# Reshaping an antibody Fv against a Herbaspirillum DUF86 protein

The target is a DUF86 domain-containing protein from Herbaspirillum. Its site is mostly helical, with a short, nonpolar loop.

Target sequence: MLNSHAQDIASRYMLIVTRLAEMAGANLIVGDLVRAATRNCLVAMHAAGAECAEIRRWVGGLIGEHISSSAIPNARAMDTWVNARNHMEFLLFIEEHDELAGRAGFNAQRAKTFH

Starting Fv: VH: EVKLEESGGGLVQPGGSMKLSCAASGFYFSQSSMDWVRQSPEKGLEWVAEIESSSFDYAIHYAESVKGRFTVSRDDSKSSVYLQMNSLRAEDTGIYYCSGDSSDYWGQGTLVTVSA VL: QVVLTQSPGIMSASPGEKVTITCSASSSVYFLYWFQQKPGTSPKLWIYSNEHLASGVPARFRGSGSGTSYSLTISRMEAEDAATYYCQQSVYSPKTFGGGTKLEIK

The two are predicted to dock like this:
Amino acid sequence: MLNSHAQDIASRYMLIVTRLAEMAGANLIVGDLVRAATRNCLVAMHAAGAECAEIRRWVGGLIGEHISSSAIPNARAMDTWVNARNHMEFLLFIEEHDELAGRAGFNAQRAKTFH
Amino acid sequence: EVKLEESGGGLVQPGGSMKLSCAASGFYFSQSSMDWVRQSPEKGLEWVAEIESSSFDYAIHYAESVKGRFTVSRDDSKSSVYLQMNSLRAEDTGIYYCSGDSSDYWGQGTLVTVSA
Amino acid sequence: QVVLTQSPGIMSASPGEKVTITCSASSSVYFLYWFQQKPGTSPKLWIYSNEHLASGVPARFRGSGSGTSYSLTISRMEAEDAATYYCQQSVYSPKTFGGGTKLEIK
């Protein structure tokens, strides 16, 4: 079971992506913001002790439920959620392969704060 | 060490065509949006185009002044981004930079001169 | 499009002086970036997301502001700070830059 600190980080991330989806729906450019928010979430959850498999299940599940159950108002807002999930999957894939190769992964100096 | 290197600039006549290239290394190129930005004494810094990463379905945006004349593309296997410029005008003259990773990294630029 | 107006266009400062450069937006922006450019070189990201210093930027630099009004401040001018500074917004299409502020050392 994912610890409560990591759950809180994921919940804050869901709020951020909700806002970015609203911005995208208003025709704003959000790609850099989505990438930064997603990376910050994954790095923070990993630092809180969540493993990549746990992050994928928890955050991927939250995004999937949101997409399936919510009345997302337009294609740009939907694309924002889909793109957030795609970027999460890429970052987790890279982290898992870096770990297998013995590289530093998320704990390396790759942090870039967008907010 | 991050490196972005533009190439392909030079002298061209109005109405001509030119293709710029930008070779990247030292960061996760395939996860970065890439931008072309130009600089001239008359207009200062002017954003030209953006191409998104594969995670963002390679979405493309253009400045209105170049839409229909310029085409941005990328090749993730070569860590490269390109700018095809057609129907060139005098106002397209300037130094063309590629930039990446949310404008964290910039190349040194390549000069494009459009003159009769 | 969002127009960014920088002030002043040119200024000089003596070593140790406090310097403030402003950037005014024609409508609210979410995040404002600052770039430093020296002659013969490309722009460098200096301050991102209103107030965060890019890697390697000296602590004497500060970014501040919100909405339509932003500033870059140098607490104590150094000779190496002489450069042109540009502000940028990147969420409204087209992405736009300010006209630049040329900062010279006296």

The loop comprises L28, I29 and V30, while neighbouring helices present M23, D32, L33, R35 and F90. Binder residues always carry VH or VL, and numbering is sequential along each chain. All structures and binding changes here are computed, not observed. Each step is compared with the working design, the best so far.

## Step 1: VH S55R, VL F31I and VL S49G

Does this variant weaken or strengthen the predicted association? It weakens it greatly.

Originally, VH S55 rests against N86, VL F31 meets L33 and H115, and VL S49 grazes F114 and H115. The variant cannot be placed reliably. Losing the aromatic ring may matter, but the three effects cannot be separated.

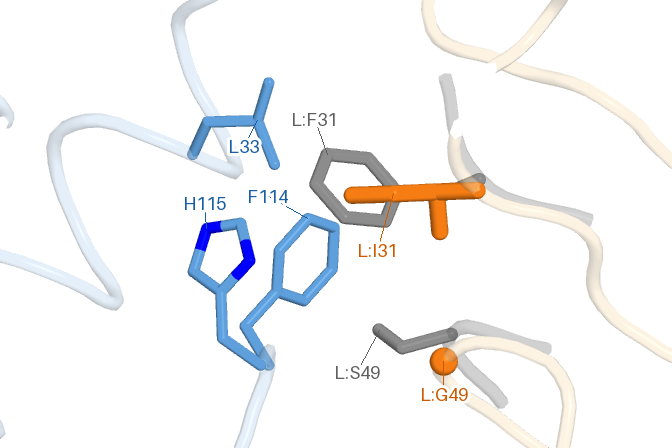
VL F31I and VL S49G overlaid on the earlier pose near L33, F114 and H115, with old side chains gray, new ones orange and target residues blue. Dashes in these pictures mark polar contacts in a single prediction; the text counts only contacts that most of the models share.

## Step 2: VH E52Y

Will VH E52Y let the binder engage the target more strongly? No, predicted binding is far weaker.

This CDR-H2 glutamate forms a salt bridge with R35. Tyrosine is bulkier and uncharged, and no dependable pose emerges, suggesting that the charge pair helps anchor the Fv.

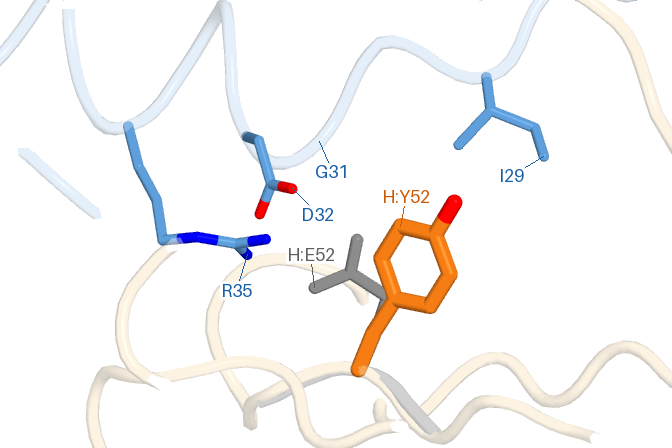
VH E52Y overlaid on the earlier pose near D32 and R35.

## Step 3: VH S53G, VL S90G and VL S93R

What do these substitutions do to the modelled strength of the complex? They reduce it sharply.

VH S53 skims R35, while in CDR-L3, VL S90 brushes I29 and VL S93 lies against it. The new pose is uncertain. Glycines could loosen the loops, and arginine may suit the nonpolar I29 poorly, but neither effect is isolated.

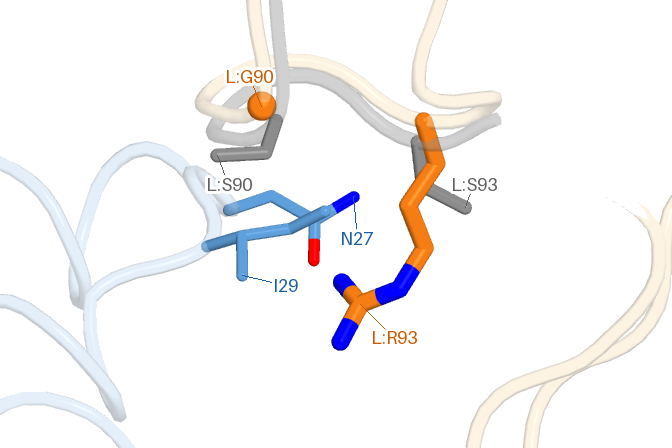
VL S93R and VL S90G near N27 and I29.

## Step 4: VH E52R, VH S102Y and VL Y92W

If the binder carried these substitutions, would its predicted binding get stronger? No, it would weaken severely.

VH E52R puts a positive charge opposite R35. VH S102Y replaces a small hydrogen-bond partner of D32, and VL Y92W enlarges the ring against L28. No convincing pose results; charge reversal is plausible as a cause, though unproven.

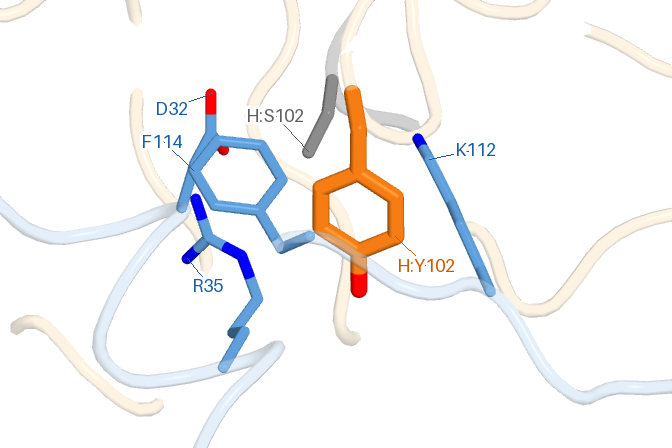
VH S102Y overlaid on the earlier pose near D32, R35, K112 and F114.

## Step 5: VL H52Q

Does VL H52Q weaken or strengthen the computed association? It weakens it substantially.

This CDR-L2 histidine only grazes H115, yet with glutamine the binder's placement becomes unreliable. So slight a contact does not explain the loss.

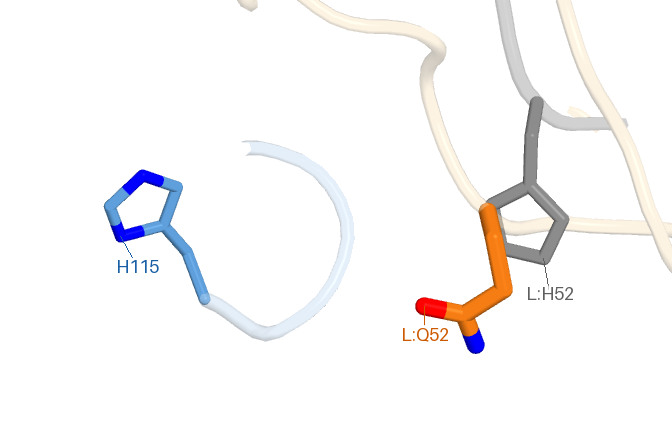
VL H52Q beside H115.

## Step 6: VL S93D

Will VL S93D let the binder engage more strongly? No, much less strongly in the prediction.

Serine sits against I29, whereas aspartate leaves the pose unresolved. Burying a charge beside a hydrocarbon side chain may be costly. Nothing so far is kept.

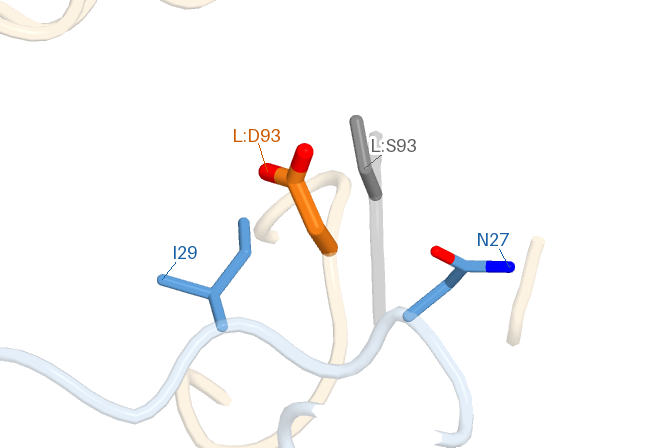
VL S93D overlaid on the earlier pose near N27 and I29.

## Step 7: VL S49M, VL H52F and VL S55Q

What do these substitutions do to the predicted strength of the complex? They raise it greatly, and all three enter the working design.

In CDR-L2, VL S49 and VL H52 had only glancing contacts, and VL S55 no steady one. Now VL M49 lies across L33, A36 and A37, VL F52 meets F114, and VL Q55 reaches Q109. Flexible, nonpolar methionine plausibly suits that hydrophobic helix face, although no substitution can take sole credit.

The pose also shifts. VL F31 trades H115 for L20, VH F56 leaves V34 and R35, and VH D35 and VH E52 approach the like-charged D32.

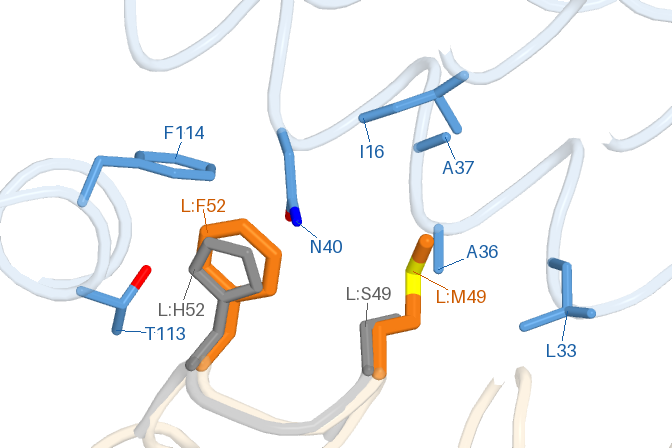
VL S49M and VL H52F near L33, A36, A37 and F114, with the old binder overlaid on the new pose.

## Step 8: VH Q31R

If the binder carried VH Q31R, would its binding get stronger? Yes, it is predicted to, and the arginine is kept.

Both side chains at this CDR-H1 position lean on F90. Arginine may cover the ring better or form a cation–π interaction, but the unchanged partner leaves the reason open.

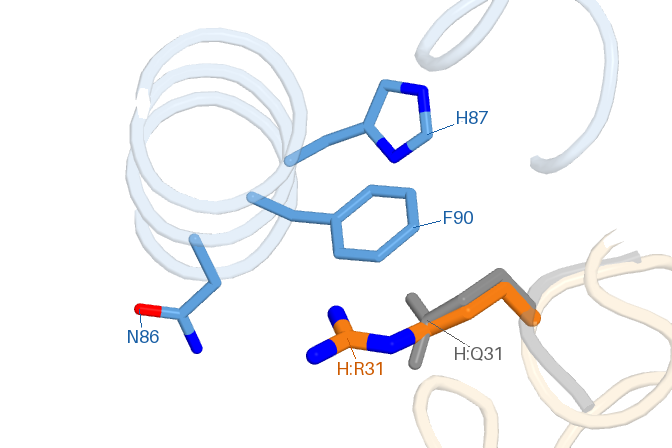
VH Q31R near N86, H87 and F90.

## Step 9: VH S102N

Does VH S102N weaken or strengthen the modelled association? It strengthens it, and joins the working design.

In CDR-H3, serine presses against D32 and hydrogen-bonds to it. Asparagine stays in contact, with the hydrogen bond now made through backbone. A slightly larger, neutral polar residue may fit better around this aspartate.

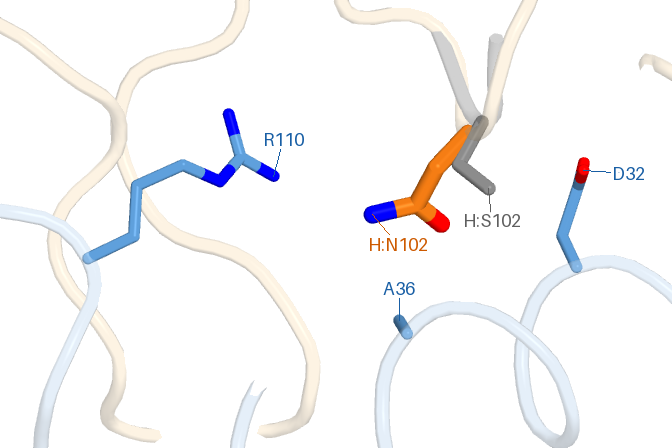
VH S102N near D32, A36 and R110.

## Step 10: VH F56K, VL F52Y and VL S90D

Will these substitutions let the binder engage more strongly? No, computed binding falls steeply.

VH F56 covers G31 and N83, VL F52 by now just skims N40, and VL S90 brushes I29. The variant has no trustworthy pose. Replacing a ring with lysine or adding charge near I29 could each hurt, and the added hydroxyl cannot be cleared either.

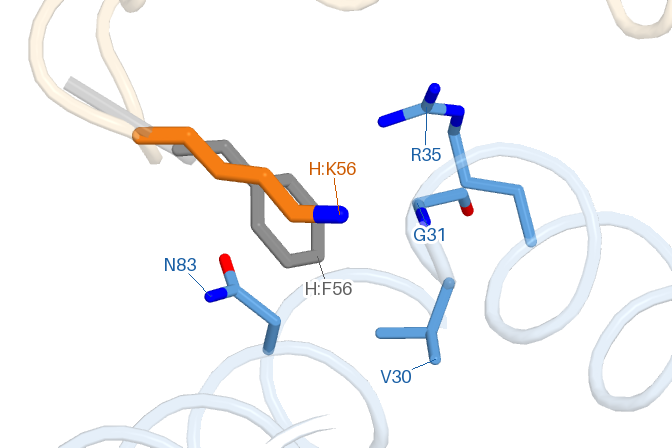
VH F56K overlaid on the earlier pose near G31, R35 and N83.

## Step 11: VL Y48L, VL Q55N and VL S93G

What do these substitutions do to the predicted strength of the complex? They lower it markedly.

The framework residue VL Y48 lies against A36 and N40 and hydrogen-bonds to N40; leucine merely grazes A36. VL N55 gains a hydrogen bond to Q109, where glutamine no longer had steady contact. VL G93 skims I29, as serine now does. Losing the tyrosine is the likeliest cause, though it is not tested alone.

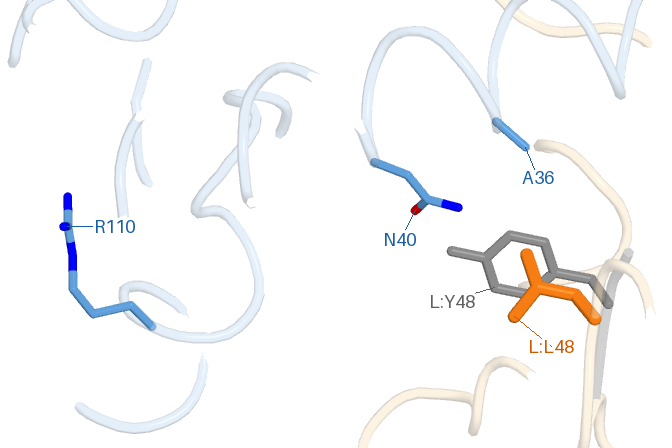
VL Y48L near A36, N40 and R110.

## Step 12: VH E50Y

If the binder carried VH E50Y, would its binding get stronger? No, predicted binding would stay about the same, so it is not kept.

This CDR-H2 glutamate sits near the like-charged D32. Tyrosine removes that pairing and contacts I29, but the pose shifts, perhaps offsetting those apparent benefits.

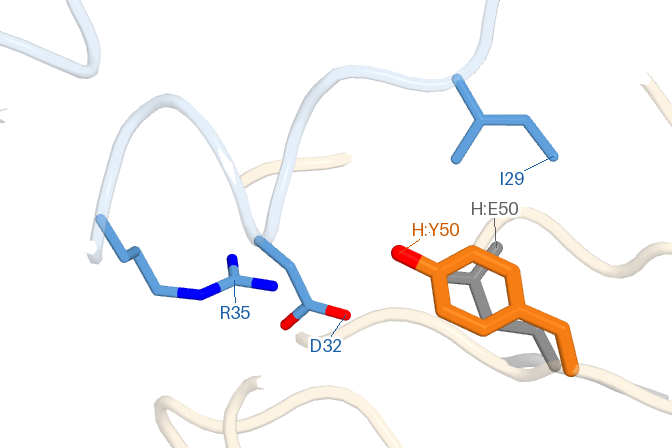
VH E50Y near I29, D32 and R35.

## Step 13: VL L53E

Does VL L53E weaken or strengthen the computed association? It does neither, and leucine stays.

Leucine has no lasting target contact, while glutamate brings a backbone hydrogen bond with K112. At this apparently peripheral CDR-L2 position, the bond may simply replace one to water.

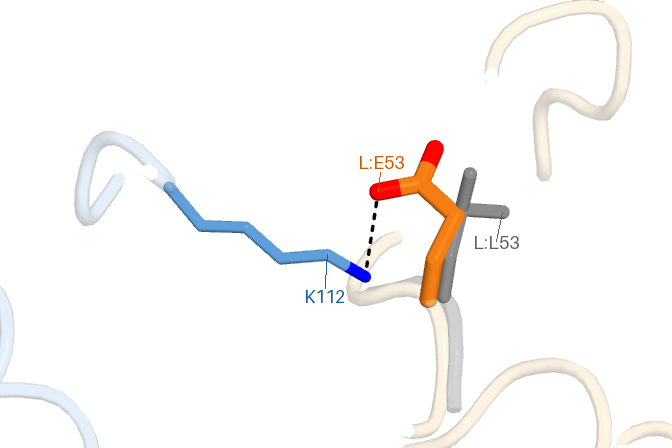
VL L53E beside K112.

## Step 14: VL V91R

Will VL V91R let the binder engage more strongly? No, far less strongly in the model.

This CDR-L3 valine nestles against M23 and forms a backbone-to-backbone hydrogen bond with I29. Arginine touches M23 and L28 but loses that bond. VL Y30 also loses L28, and VL F31 loses M23. The long, charged side chain seems to displace its neighbours from a hydrophobic patch.

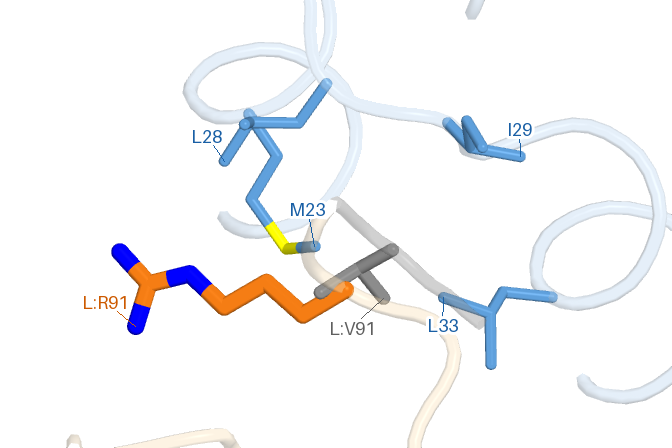
VL V91R among M23, L28, I29 and L33.

## Step 15: VH S53E

What does VH S53E do to the predicted strength of the complex? Nothing notable, so serine stays.

Serine hardly reaches R35, whereas glutamate forms a salt bridge with it, and VH E52 is no longer close to D32. Since R35 already has an acidic partner, another may add little.

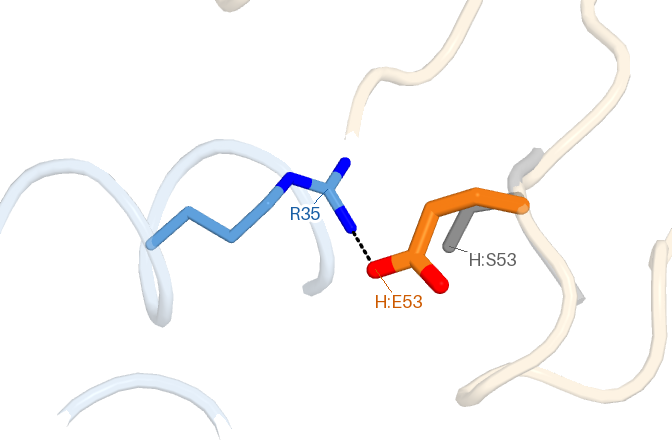
VH S53E beside R35.

## Step 16: VH E52Q

If the binder carried VH E52Q, would its predicted binding get stronger? No, it would weaken drastically.

Glutamine keeps nearly the same shape but drops the charge, and the pose becomes unreliable. Together with the tyrosine and arginine variants, this suggests that the salt bridge to R35 outweighs any repulsion from D32.

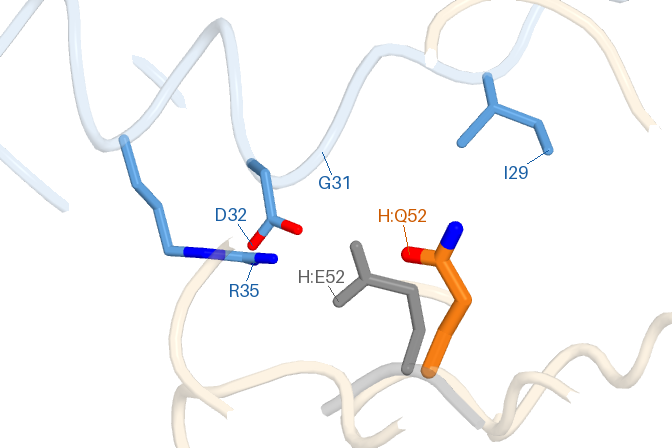
VH E52Q overlaid on the earlier pose near D32 and R35.

## What this target wants from a binder

The best design, from step 9, carries VH Q31R, VH S102N, VL S49M, VL H52F and VL S55Q. Its interface is confidently modelled, and its predicted binding is far stronger than at the start.

Final Fv: VH: EVKLEESGGGLVQPGGSMKLSCAASGFYFSRSSMDWVRQSPEKGLEWVAEIESSSFDYAIHYAESVKGRFTVSRDDSKSSVYLQMNSLRAEDTGIYYCSGDNSDYWGQGTLVTVSA VL: QVVLTQSPGIMSASPGEKVTITCSASSSVYFLYWFQQKPGTSPKLWIYMNEFLAQGVPARFRGSGSGTSYSLTISRMEAEDAATYYCQQSVYSPKTFGGGTKLEIK

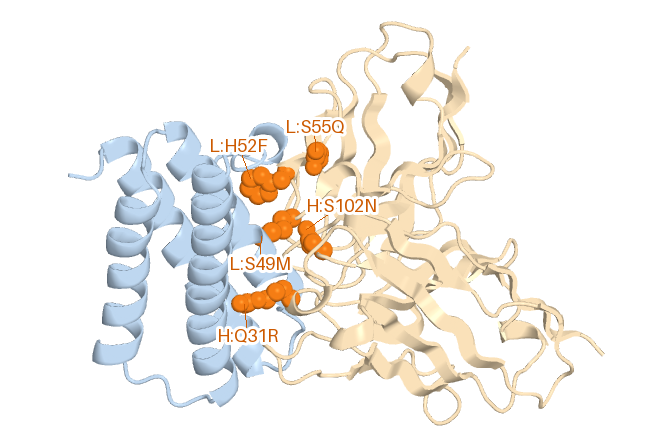
The final complex, with the target pale blue, the binder pale orange and side chains that differ from the start as orange spheres.

In VH, the predictions favor glutamate at position 52 opposite R35, asparagine at 102 against D32, and arginine at 31 against F90.

In VL, they favor nonpolar cover for L20, M23, L28 and L33, supplied by VL Y30, VL F31, VL M49, VL Y92 and a compact VL V91 whose backbone pairs with I29. VL Y48 at N40, VH F56 over G31, and VL F52 also look worth keeping, though the evidence comes from combined substitutions.

The predictions argue against removing the charge at VH 52 or putting charged residues at VL 91 and VL 93, beside the nonpolar loop. An extra salt bridge, a peripheral hydrogen bond or one less like-charge pair does not by itself promise stronger predicted binding.